# Nanobody substitutions against a manganese transport regulator

The target is an archaeal manganese transport regulator: MTTQTREDYLRALYILDEEKGMLKSSDVAAYLRVSKPSVSEMARHLAGEGLVKSAPYSKLAFTPKGKRIAAKLTSKHRIIELFLKRVLKRSDAFIHEEAHRLEHAFSDESVQRLRKMLGNPKTDPHGKPIPQ

The starting nanobody, numbered sequentially rather than by an antibody scheme: EVQLVESGGGLVKPGGSLRLSCAASGRTSIFYTMAWFRQAPGKEREFVSAINIVGSTYYADSVKGRFTISRDNAKNSLYLQMNSLRAEDTAVYYCAASSHSDFLSKASYYAYWGQGTLVTVSS

Modelled complex:
């Protein structure tokens, strides 16, 4: 399991929790465009790390530790989107894809410097809150 | 390469129904959100409806309750069932797709567009 794959799952879980208030394995599979068995395998790994646990009706739930880590990854993504839009003037149509590639490369220190440069923003280019 | 092709437009009387289709081809695996926009002659293009990869739907207030969006991810197809049509629904209807998974009502968020299909609602 790669670090990038683990981060993609955690951010996907955060987005689905934010959007739907629940974490169904079928939605995770659709969101990441992976098979349901792949989601089950990743869920076991994340549970072994204490980041998620099973919930009724074939759902997942964040642990407090898992939610903090996923929120940090989501914050990183949203800060990078804002940088691409405000500073680099990138097209709205492609900001998400580019931020997805960049979020795996930027160190936490670099993202914090970006956050300061952008004026400690509270929302991303789409109006979503940037987790603190 | 990505291609979106709309069909199903035509002439219909007020109160009638039409079903629009949009066939997507190419690298469709990046299409997370698909949407319908429309443009009446001399007006700005406006949002009609969107559906994301997990089936969440969104509608402009002017069409809510009358139009139903759906998608078939296996066929890479998008549909719009339009009921109770009114003269103000007359427009060219465009299929659009985005790699972003969230609801997006702004046309600028969509990288891929079809050529449009004309819907005319007239007595």
């Amino acid at each position: 399991m790669t670090t990038q794959t683990r981060e993609d799952y955690l951010r996907a879980l955060y987005i689905l929790d934010e959007e739907k208030g629940m974490l169904k394995s079928s939605d995770v599979a659709a969101y990441l465009r992976v098979s349901k068995p792949s989601v089950s395998e990743m869920a076991r790994h994340l549970a072994g790390e204490g980041l998620v646990k099973s919930a009724p009706y074939s759902k997942l739930a964040f642990t407090p530790k898992g939610k903090r880590i996923a929120a940090k990854l989501t914050s990183k993504h949203r800060i990078i989107e804002l940088f691409l839009k405000r500073v680099l003037k990138r097209s709205d149509a492609f900001i998400h894809e580019e931020a997805h590639r960049l979020e795996h490369a930027f160190s936490d220190e670099s993202v914090q410097r970006l956050r300061k440069m952008l004026g400690n923003p509270k929302t991303d280019p789409h109006g979503k809150p940037i987790p603190q | 390469e990505v291609q979106l092709v709309e069909s199903g437009g035509g002439l219909v009387k007020p109160g009638g129904s039409l079903r629009l289709s949009c066939a997507a081809s190419g690298r469709t695996s990046i299409f997370y959100t698909m949407a319908w926009f429309r443009q009446a002659p001399g007006k700005e293009r406006e949002f009609v409806s969107a559906i994301n990869i997990v089936g969440s739907t969104y509608y402009a207030d002017s069409v809510k309750g009358r139009f139903t969006i759906s998608r078939d991810n296996a066929k890479n197809s998008l549909y719009l069932q339009m009921n109770s049509l009114r003269a103000e629904d007359t427009a060219v209807y465009y299929c659009a797709a985005s790699s972003h998974s969230d609801f997006l009502s702004k046309a600028s968020y969509y990288a891929y567009w079809g050529q449009g299909t004309l819907v005319t609602v007239s007595s």

Every structure and outcome here is a computed prediction, not a measurement.

## Step 1: Val54Arg and His100Tyr

Problem: Does the Val54Arg, His100Tyr variant hold onto the target as well as the starting design?

Solution: No, it is predicted to hold on far less well. In CDR2, Val54 rests against target Lys20 and Asp27, its backbone hydrogen-bonding to that lysine. In CDR3, His100 lies against target His96 and His126. Larger side chains may crowd these sites, but the variant cannot be placed reliably. The starting design remains the incumbent, the best so far.

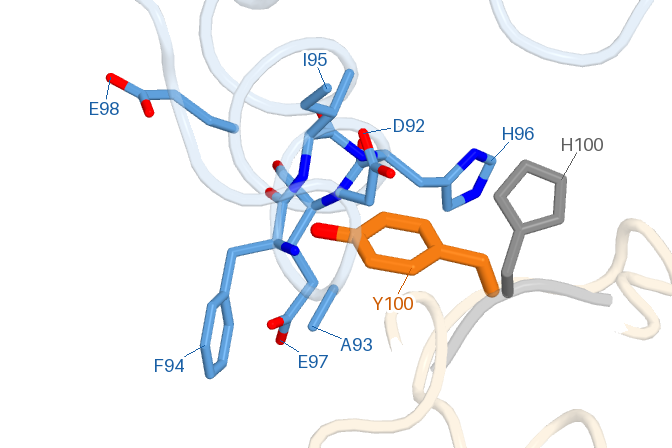
His100Tyr is overlaid on the earlier pose, with the old side chain gray, the new one orange and target residues Asp92 to Glu98 blue. The close-ups each come from a single predicted structure, whose polar contacts are dashed; a bond that most other predictions lack is treated as absent in the text.

## Step 2: Leu104Tyr and Tyr109Ser

Problem: Is Leu104Tyr with Tyr109Ser predicted to improve on the incumbent?

Solution: No, it is a setback. In CDR3, Leu104 only grazes target His126, whereas Tyr109 lies against target Asp92 and His126 and hydrogen-bonds to the Pro125 backbone. Serine probably cannot span that surface, though the new pose is uncertain.

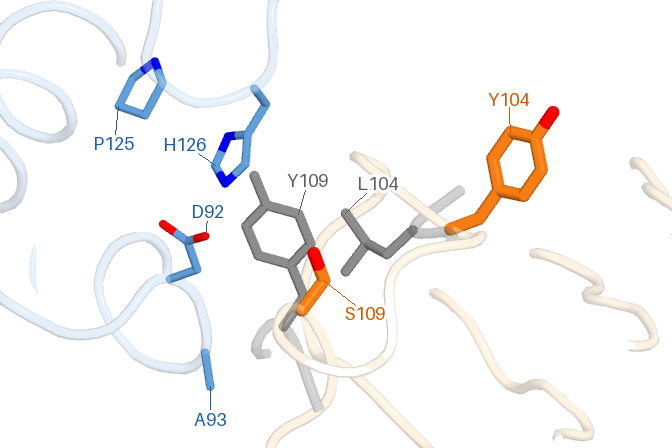
Tyr109Ser and Leu104Tyr appear with target Asp92, Ala93, Pro125 and His126.

## Step 3: Phe31Glu and His100Tyr

Problem: Is Phe31Glu with His100Tyr affinity-enhancing, affinity-reducing or affinity-neutral?

Solution: Affinity-reducing, by prediction. Phe31 in CDR1 hydrogen-bonds to target Arg33 through its backbone, as glutamate also could, so that contact does not explain the loss. Tyrosine again replaces His100 beside the target's histidines, and again no dependable pose emerges.

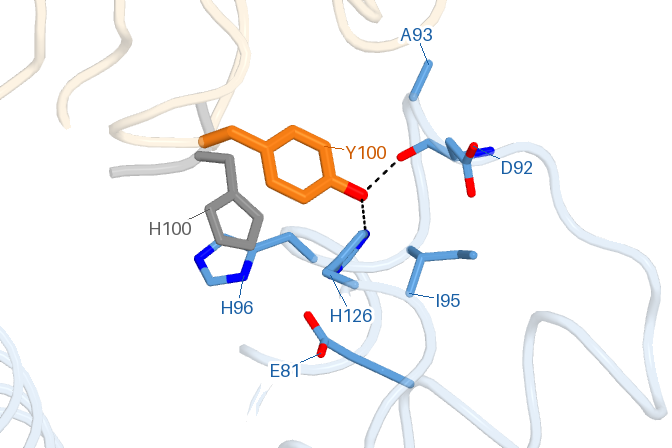
His100Tyr appears with target Asp92, His96 and His126.

## Step 4: Ser29Glu and Tyr32Leu

Problem: How would binding shift if the binder took on Ser29Glu and Tyr32Leu?

Solution: It is expected to weaken. In CDR1, the Ser29 backbone bonds to target Arg33, while Tyr32 leans on target Tyr31 and Arg33 and hydrogen-bonds to the former's backbone. Leucine has neither ring nor hydroxyl, a plausible cost, although the variant's contacts are unresolved.

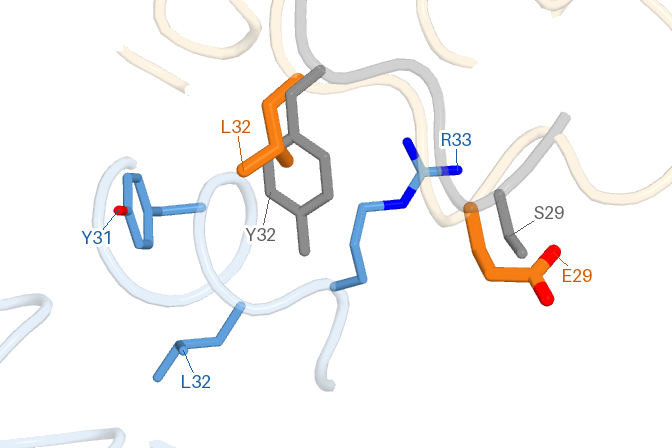
Tyr32Leu and Ser29Glu appear with target Tyr31, Leu32 and Arg33.

## Step 5: Phe31Thr and Ser108Val

Problem: With Phe31Thr and Ser108Val, does the binder hold on as well as before?

Solution: No, its predicted grip is weaker. Phe31 makes a backbone bond to target Arg33. Ser108 in CDR3 hydrogen-bonds to target Asp92 and pairs backbones with target Ala93. Valine removes its hydroxyl, but without a trustworthy pose neither substitution can be singled out.

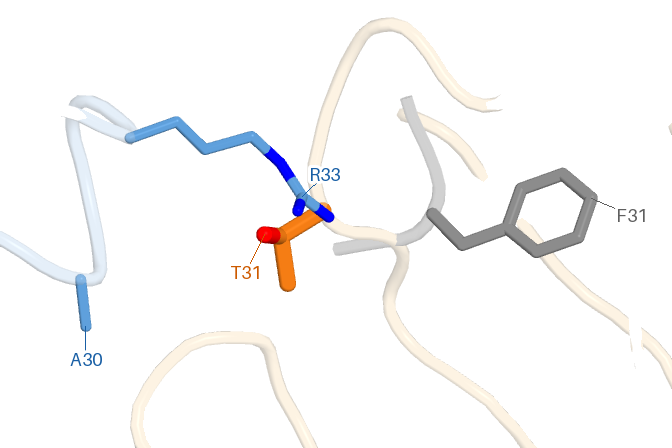
Phe31Thr is overlaid on the earlier pose beside target Ala30 and Arg33.

## Step 6: Ser56Tyr and His100Phe

Problem: Are Ser56Tyr and His100Phe together predicted to be an improvement?

Solution: No, a step backward. Ser56 in CDR2 just brushes target Glu19 and Lys20, and tyrosine adds bulk there. Phenylalanine offers target His96 and His126 a larger ring without polar atoms. Either could interfere, and the variant's placement is unclear.

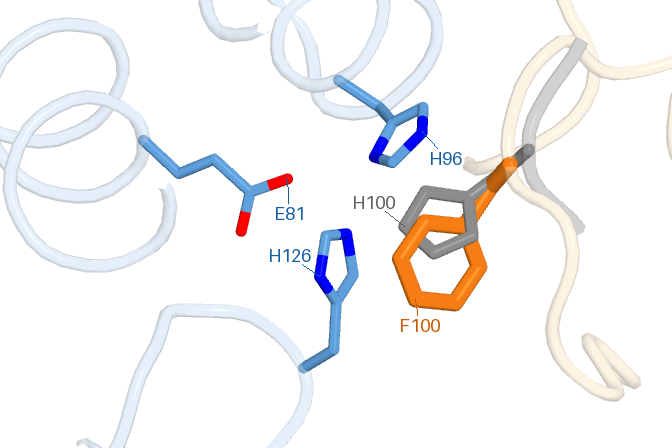
His100Phe appears with target Glu81, His96 and His126.

## Step 7: Ser29Leu and Tyr109Arg

Problem: Does Ser29Leu with Tyr109Arg enhance affinity, reduce it or leave it alone?

Solution: It greatly reduces predicted affinity. Leucine enlarges a small residue beside target Arg33, and arginine replaces the ring lying on target Asp92 and His126. Any attraction to that aspartate seems insufficient to compensate, and no convincing pose results.

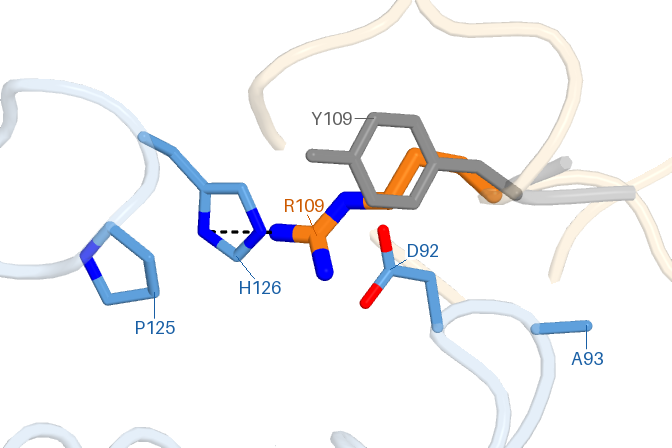
Tyr109Arg appears with target Asp92, Ala93, Pro125 and His126.

## Step 8: Ser56Lys and Ser108Thr

Problem: How would binding respond to Ser56Lys and Ser108Thr?

Solution: It is predicted to stay about the same. Lys56 only skims target Glu19. Thr108 gives up serine's hydrogen bonds to target Asp92 and Ala93, while the binder's His100 gains one to target His126. Serine's bonds therefore look dispensable or replaceable. The starting design stays the incumbent.

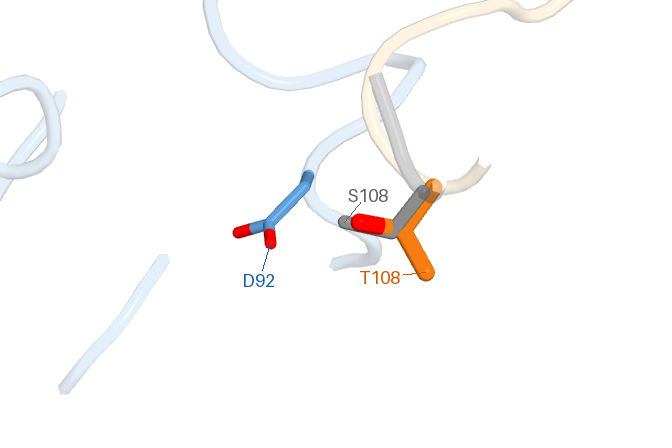
Ser108Thr appears with target Asp92.

## Step 9: Tyr32Trp and Ser108His

Problem: Does the Tyr32Trp, Ser108His variant keep its hold on the target?

Solution: No, its computed hold is far weaker. Tryptophan is bulkier than Tyr32 and may be unable to reproduce its hydrogen bond to the backbone of target Tyr31. Histidine also introduces a ring near target Asp92. With no reliable pose, the blame cannot be divided.

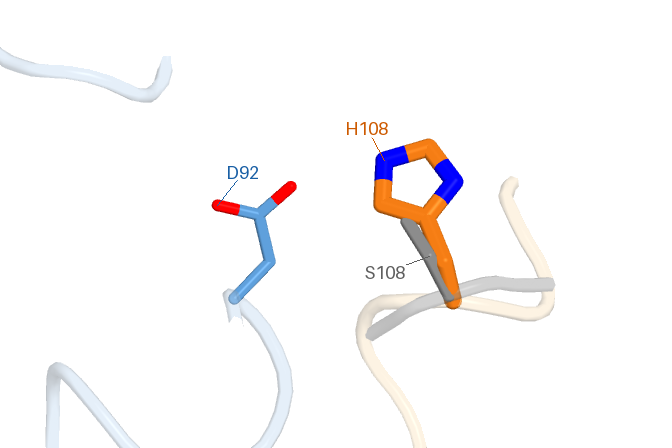
Ser108His appears with target Asp92.

## Step 10: Ser29Tyr and His100Thr

Problem: Is Ser29Tyr with His100Thr predicted to beat the incumbent?

Solution: No, it falls behind. Tyrosine might distort the CDR1 backbone that meets target Arg33, while threonine has less reach toward target His96 and His126. The modelled complex is too uncertain to separate these effects.

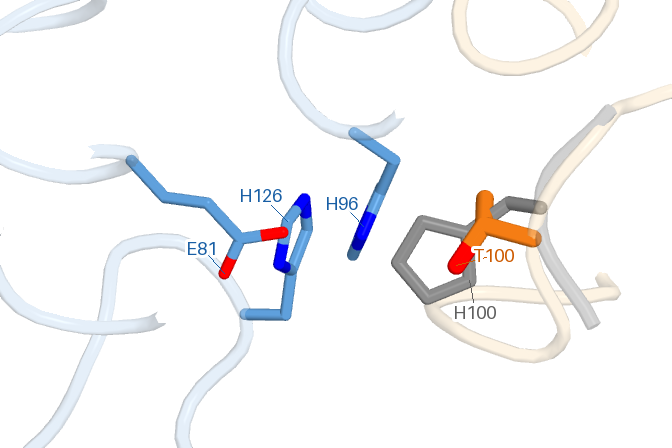
His100Thr appears with target Glu81, His96 and His126.

## Step 11: Ser29Tyr and Ser56Lys

Problem: How should we categorise Ser29Tyr with Ser56Lys: enhancing, reducing or neutral?

Solution: The prediction is affinity-reducing. The variant's contacts cannot be read with confidence. However, Lys56 is tolerated near target Glu19 in step 8, with a different partner, so suspicion falls on Tyr29 beside target Arg33.

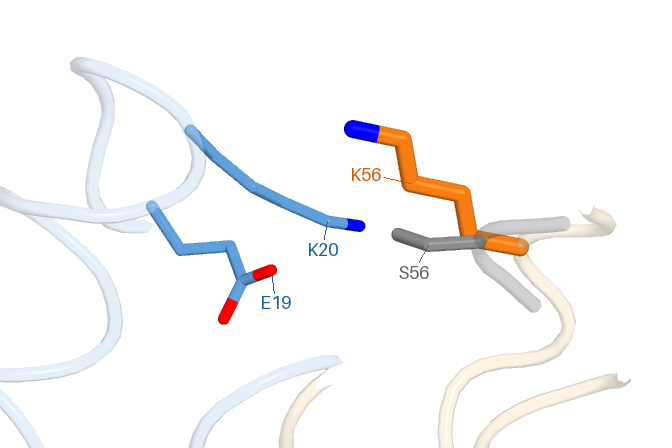
Ser56Lys appears with target Glu19 and Lys20.

## Step 12: His100Phe and Asp102Lys

Problem: Which way would binding move with His100Phe and Asp102Lys?

Solution: It is expected to weaken. Asp102 in CDR3 sits against target Lys128, so lysine could bring repulsion. Phenylalanine beside the target's histidines is also suspect, as in step 6. The pose is too doubtful to decide.

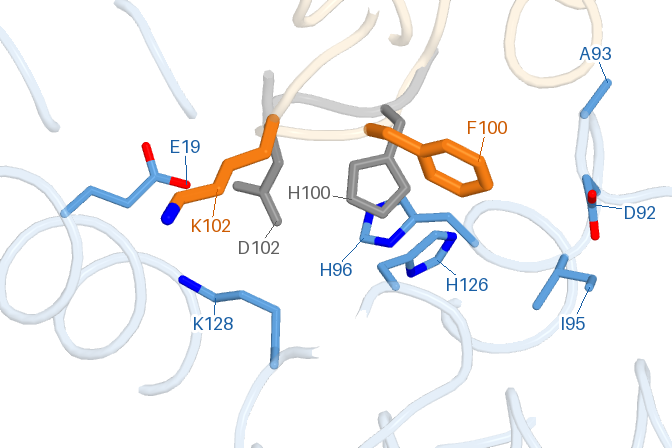
His100Phe and Asp102Lys appear with target Glu19, His96, His126 and Lys128.

## Step 13: Asp102Arg and Ser108Lys

Problem: With Asp102Arg and Ser108Lys, does the binder hold on as well as before?

Solution: Yes, about as well, by prediction. Arg102 rests against target Lys128 despite their like charges. Lys108 forms a salt bridge with target Asp92 and keeps the backbone bond to Ala93. The binder's His100 and Tyr112 gain hydrogen bonds to target His126 and Glu97, respectively. Gains and repulsion may cancel, and neither substitution is kept.

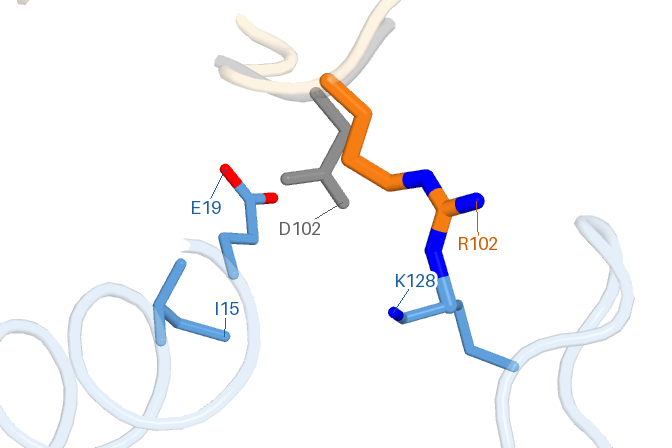
Asp102Arg appears with target Ile15, Glu19 and Lys128.

## Step 14: Phe31Ile and Ser101Tyr

Problem: Is Phe31Ile with Ser101Tyr predicted to improve on the incumbent?

Solution: Yes, an improvement. Ile31 keeps the backbone bond to target Arg33. In CDR3, Ser101 touches and hydrogen-bonds to target Tyr31, whereas Tyr101 trades that bond for packing across target Ile15, Leu16, Glu19 and Tyr31. Covering this largely hydrophobic helical patch plausibly helps, though isoleucine may contribute too. Both substitutions carry forward.

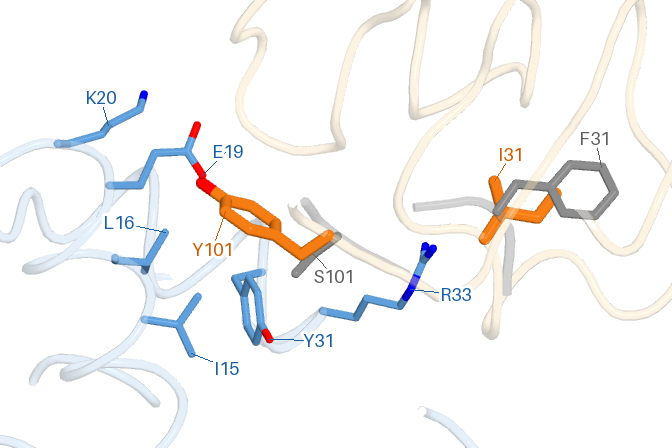
Ser101Tyr and Phe31Ile appear with target Ile15, Leu16, Glu19, Tyr31 and Arg33.

## Step 15: His100Thr and Asp102Trp

Problem: Is His100Thr with Asp102Trp affinity-enhancing, affinity-reducing or affinity-neutral?

Solution: Affinity-enhancing, as modelled. In the new incumbent, His100 touches target His96 and His126 and bonds to the Asp92 backbone; Thr100 retains only the His126 contact. Trp102 gives up aspartate's salt bridge to target Lys128 but spreads over target Ile15, Glu18, Glu19, His126 and Lys128. A broad ring can cover the carbon stems of charged residues, which may outweigh the lost polar bonds. The pair, untested separately, joins the incumbent.

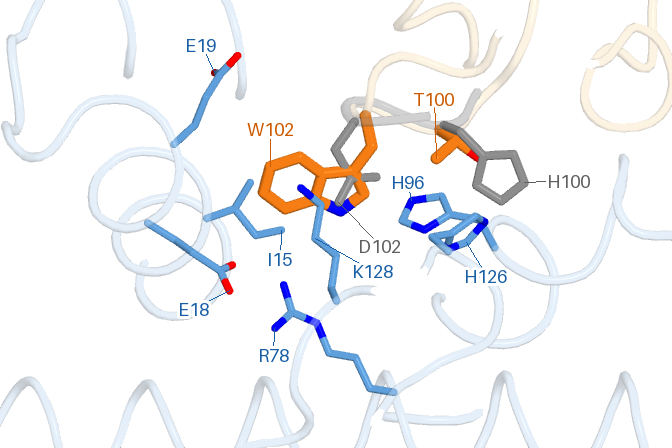
Asp102Trp and His100Thr appear with target Ile15, Glu18, Glu19, His96, His126 and Lys128.

## Step 16: Trp102Lys and Tyr109Arg

Problem: How would binding shift with Trp102Lys and Tyr109Arg?

Solution: It is predicted to weaken. Lys102 forms salt bridges with target Glu81 and Asp124 and a hydrogen bond with His126, but leaves target Ile15, Glu18 and Glu19 and approaches the positive Arg78. Arg109 forms a salt bridge with target Asp92 but loses His126. The binder's Thr100 shifts from target His126 to His96, and its Tyr101 loses a hydrogen bond to target Glu19. Charge pairs seem a poor exchange for aromatic packing here, and the incumbent stands.

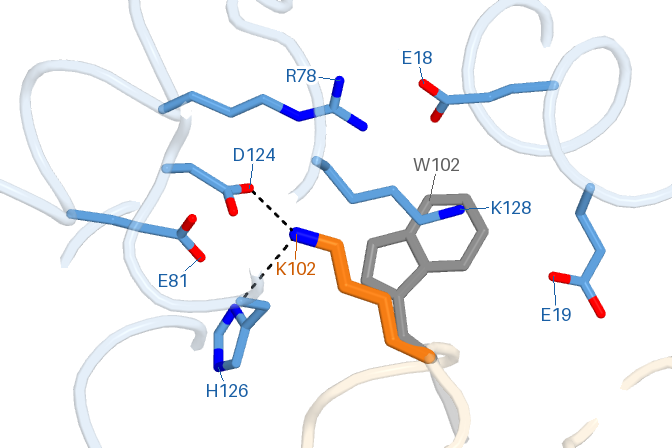
Trp102Lys appears with target Arg78, Glu81, Asp124, His126 and Lys128.

## Step 17: Thr100Asn and Phe103Leu

Problem: Does the Thr100Asn, Phe103Leu variant hold on as well as the incumbent?

Solution: Yes, and it is predicted to hold on even better. Where Thr100 touches only target His126, Asn100 also reaches target His96 and hydrogen-bonds to His126, as suits a compact amide. Neither Phe103 nor Leu103 makes lasting target contact, so any effect there is probably indirect. The binder's Leu104 settles against target His126, while its Ile53 loses contact with target Tyr31 and its Tyr58 loses a hydrogen bond to target Glu19. Both substitutions are kept.

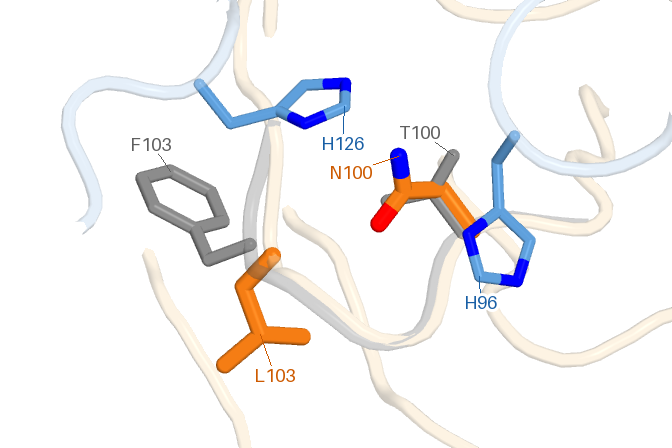
Thr100Asn and Phe103Leu appear with target His96 and His126.

## What does this target want from a binder?

The best design carries Phe31Ile, His100Asn, Ser101Tyr, Asp102Trp and Phe103Leu. It ranks far above the start, and its interface is predicted with moderate confidence.

Its sequence: EVQLVESGGGLVKPGGSLRLSCAASGRTSIIYTMAWFRQAPGKEREFVSAINIVGSTYYADSVKGRFTISRDNAKNSLYLQMNSLRAEDTAVYYCAASSNYWLLSKASYYAYWGQGTLVTVSS

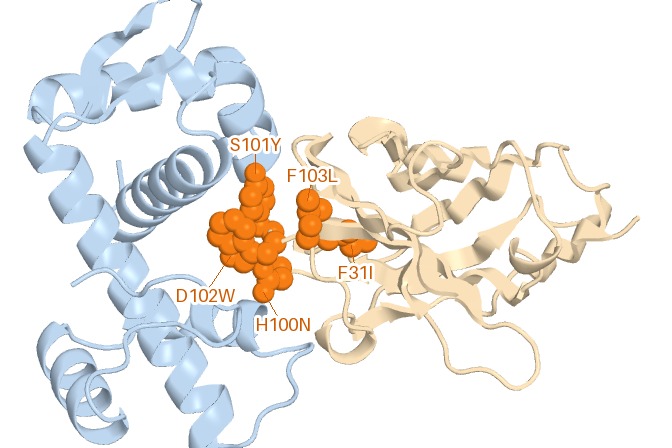
The whole final complex shows the target in pale blue, the binder in pale orange and the side chains that differ from the start as orange spheres.

The predictions favor an aromatic CDR3: Tyr101 over target Ile15, Leu16, Glu19 and Tyr31; Trp102 across target Ile15, Glu19, His126 and Lys128; and Tyr109 against target Asp92 and His126. At binder position 100 they favor a compact polar residue, such as asparagine, beside the target's histidines. Position 108 appears more forgiving, accepting serine, threonine or lysine near target Asp92.

In CDR1, they favor backbone bonds to target Arg33, with a small Ser29 and a hydrophobic Ile31, plus Tyr32 bonding to the backbone of target Tyr31. In CDR2, they favor keeping the modest Val54 against target Asp27.

Because substitutions come in pairs throughout, each single-position preference is an inference. With that caution, the predictions argue against enlarging the binder's Ser29, replacing its Tyr32 or Tyr109, placing phenylalanine or tyrosine at position 100, and trading broad aromatic contact for salt bridges.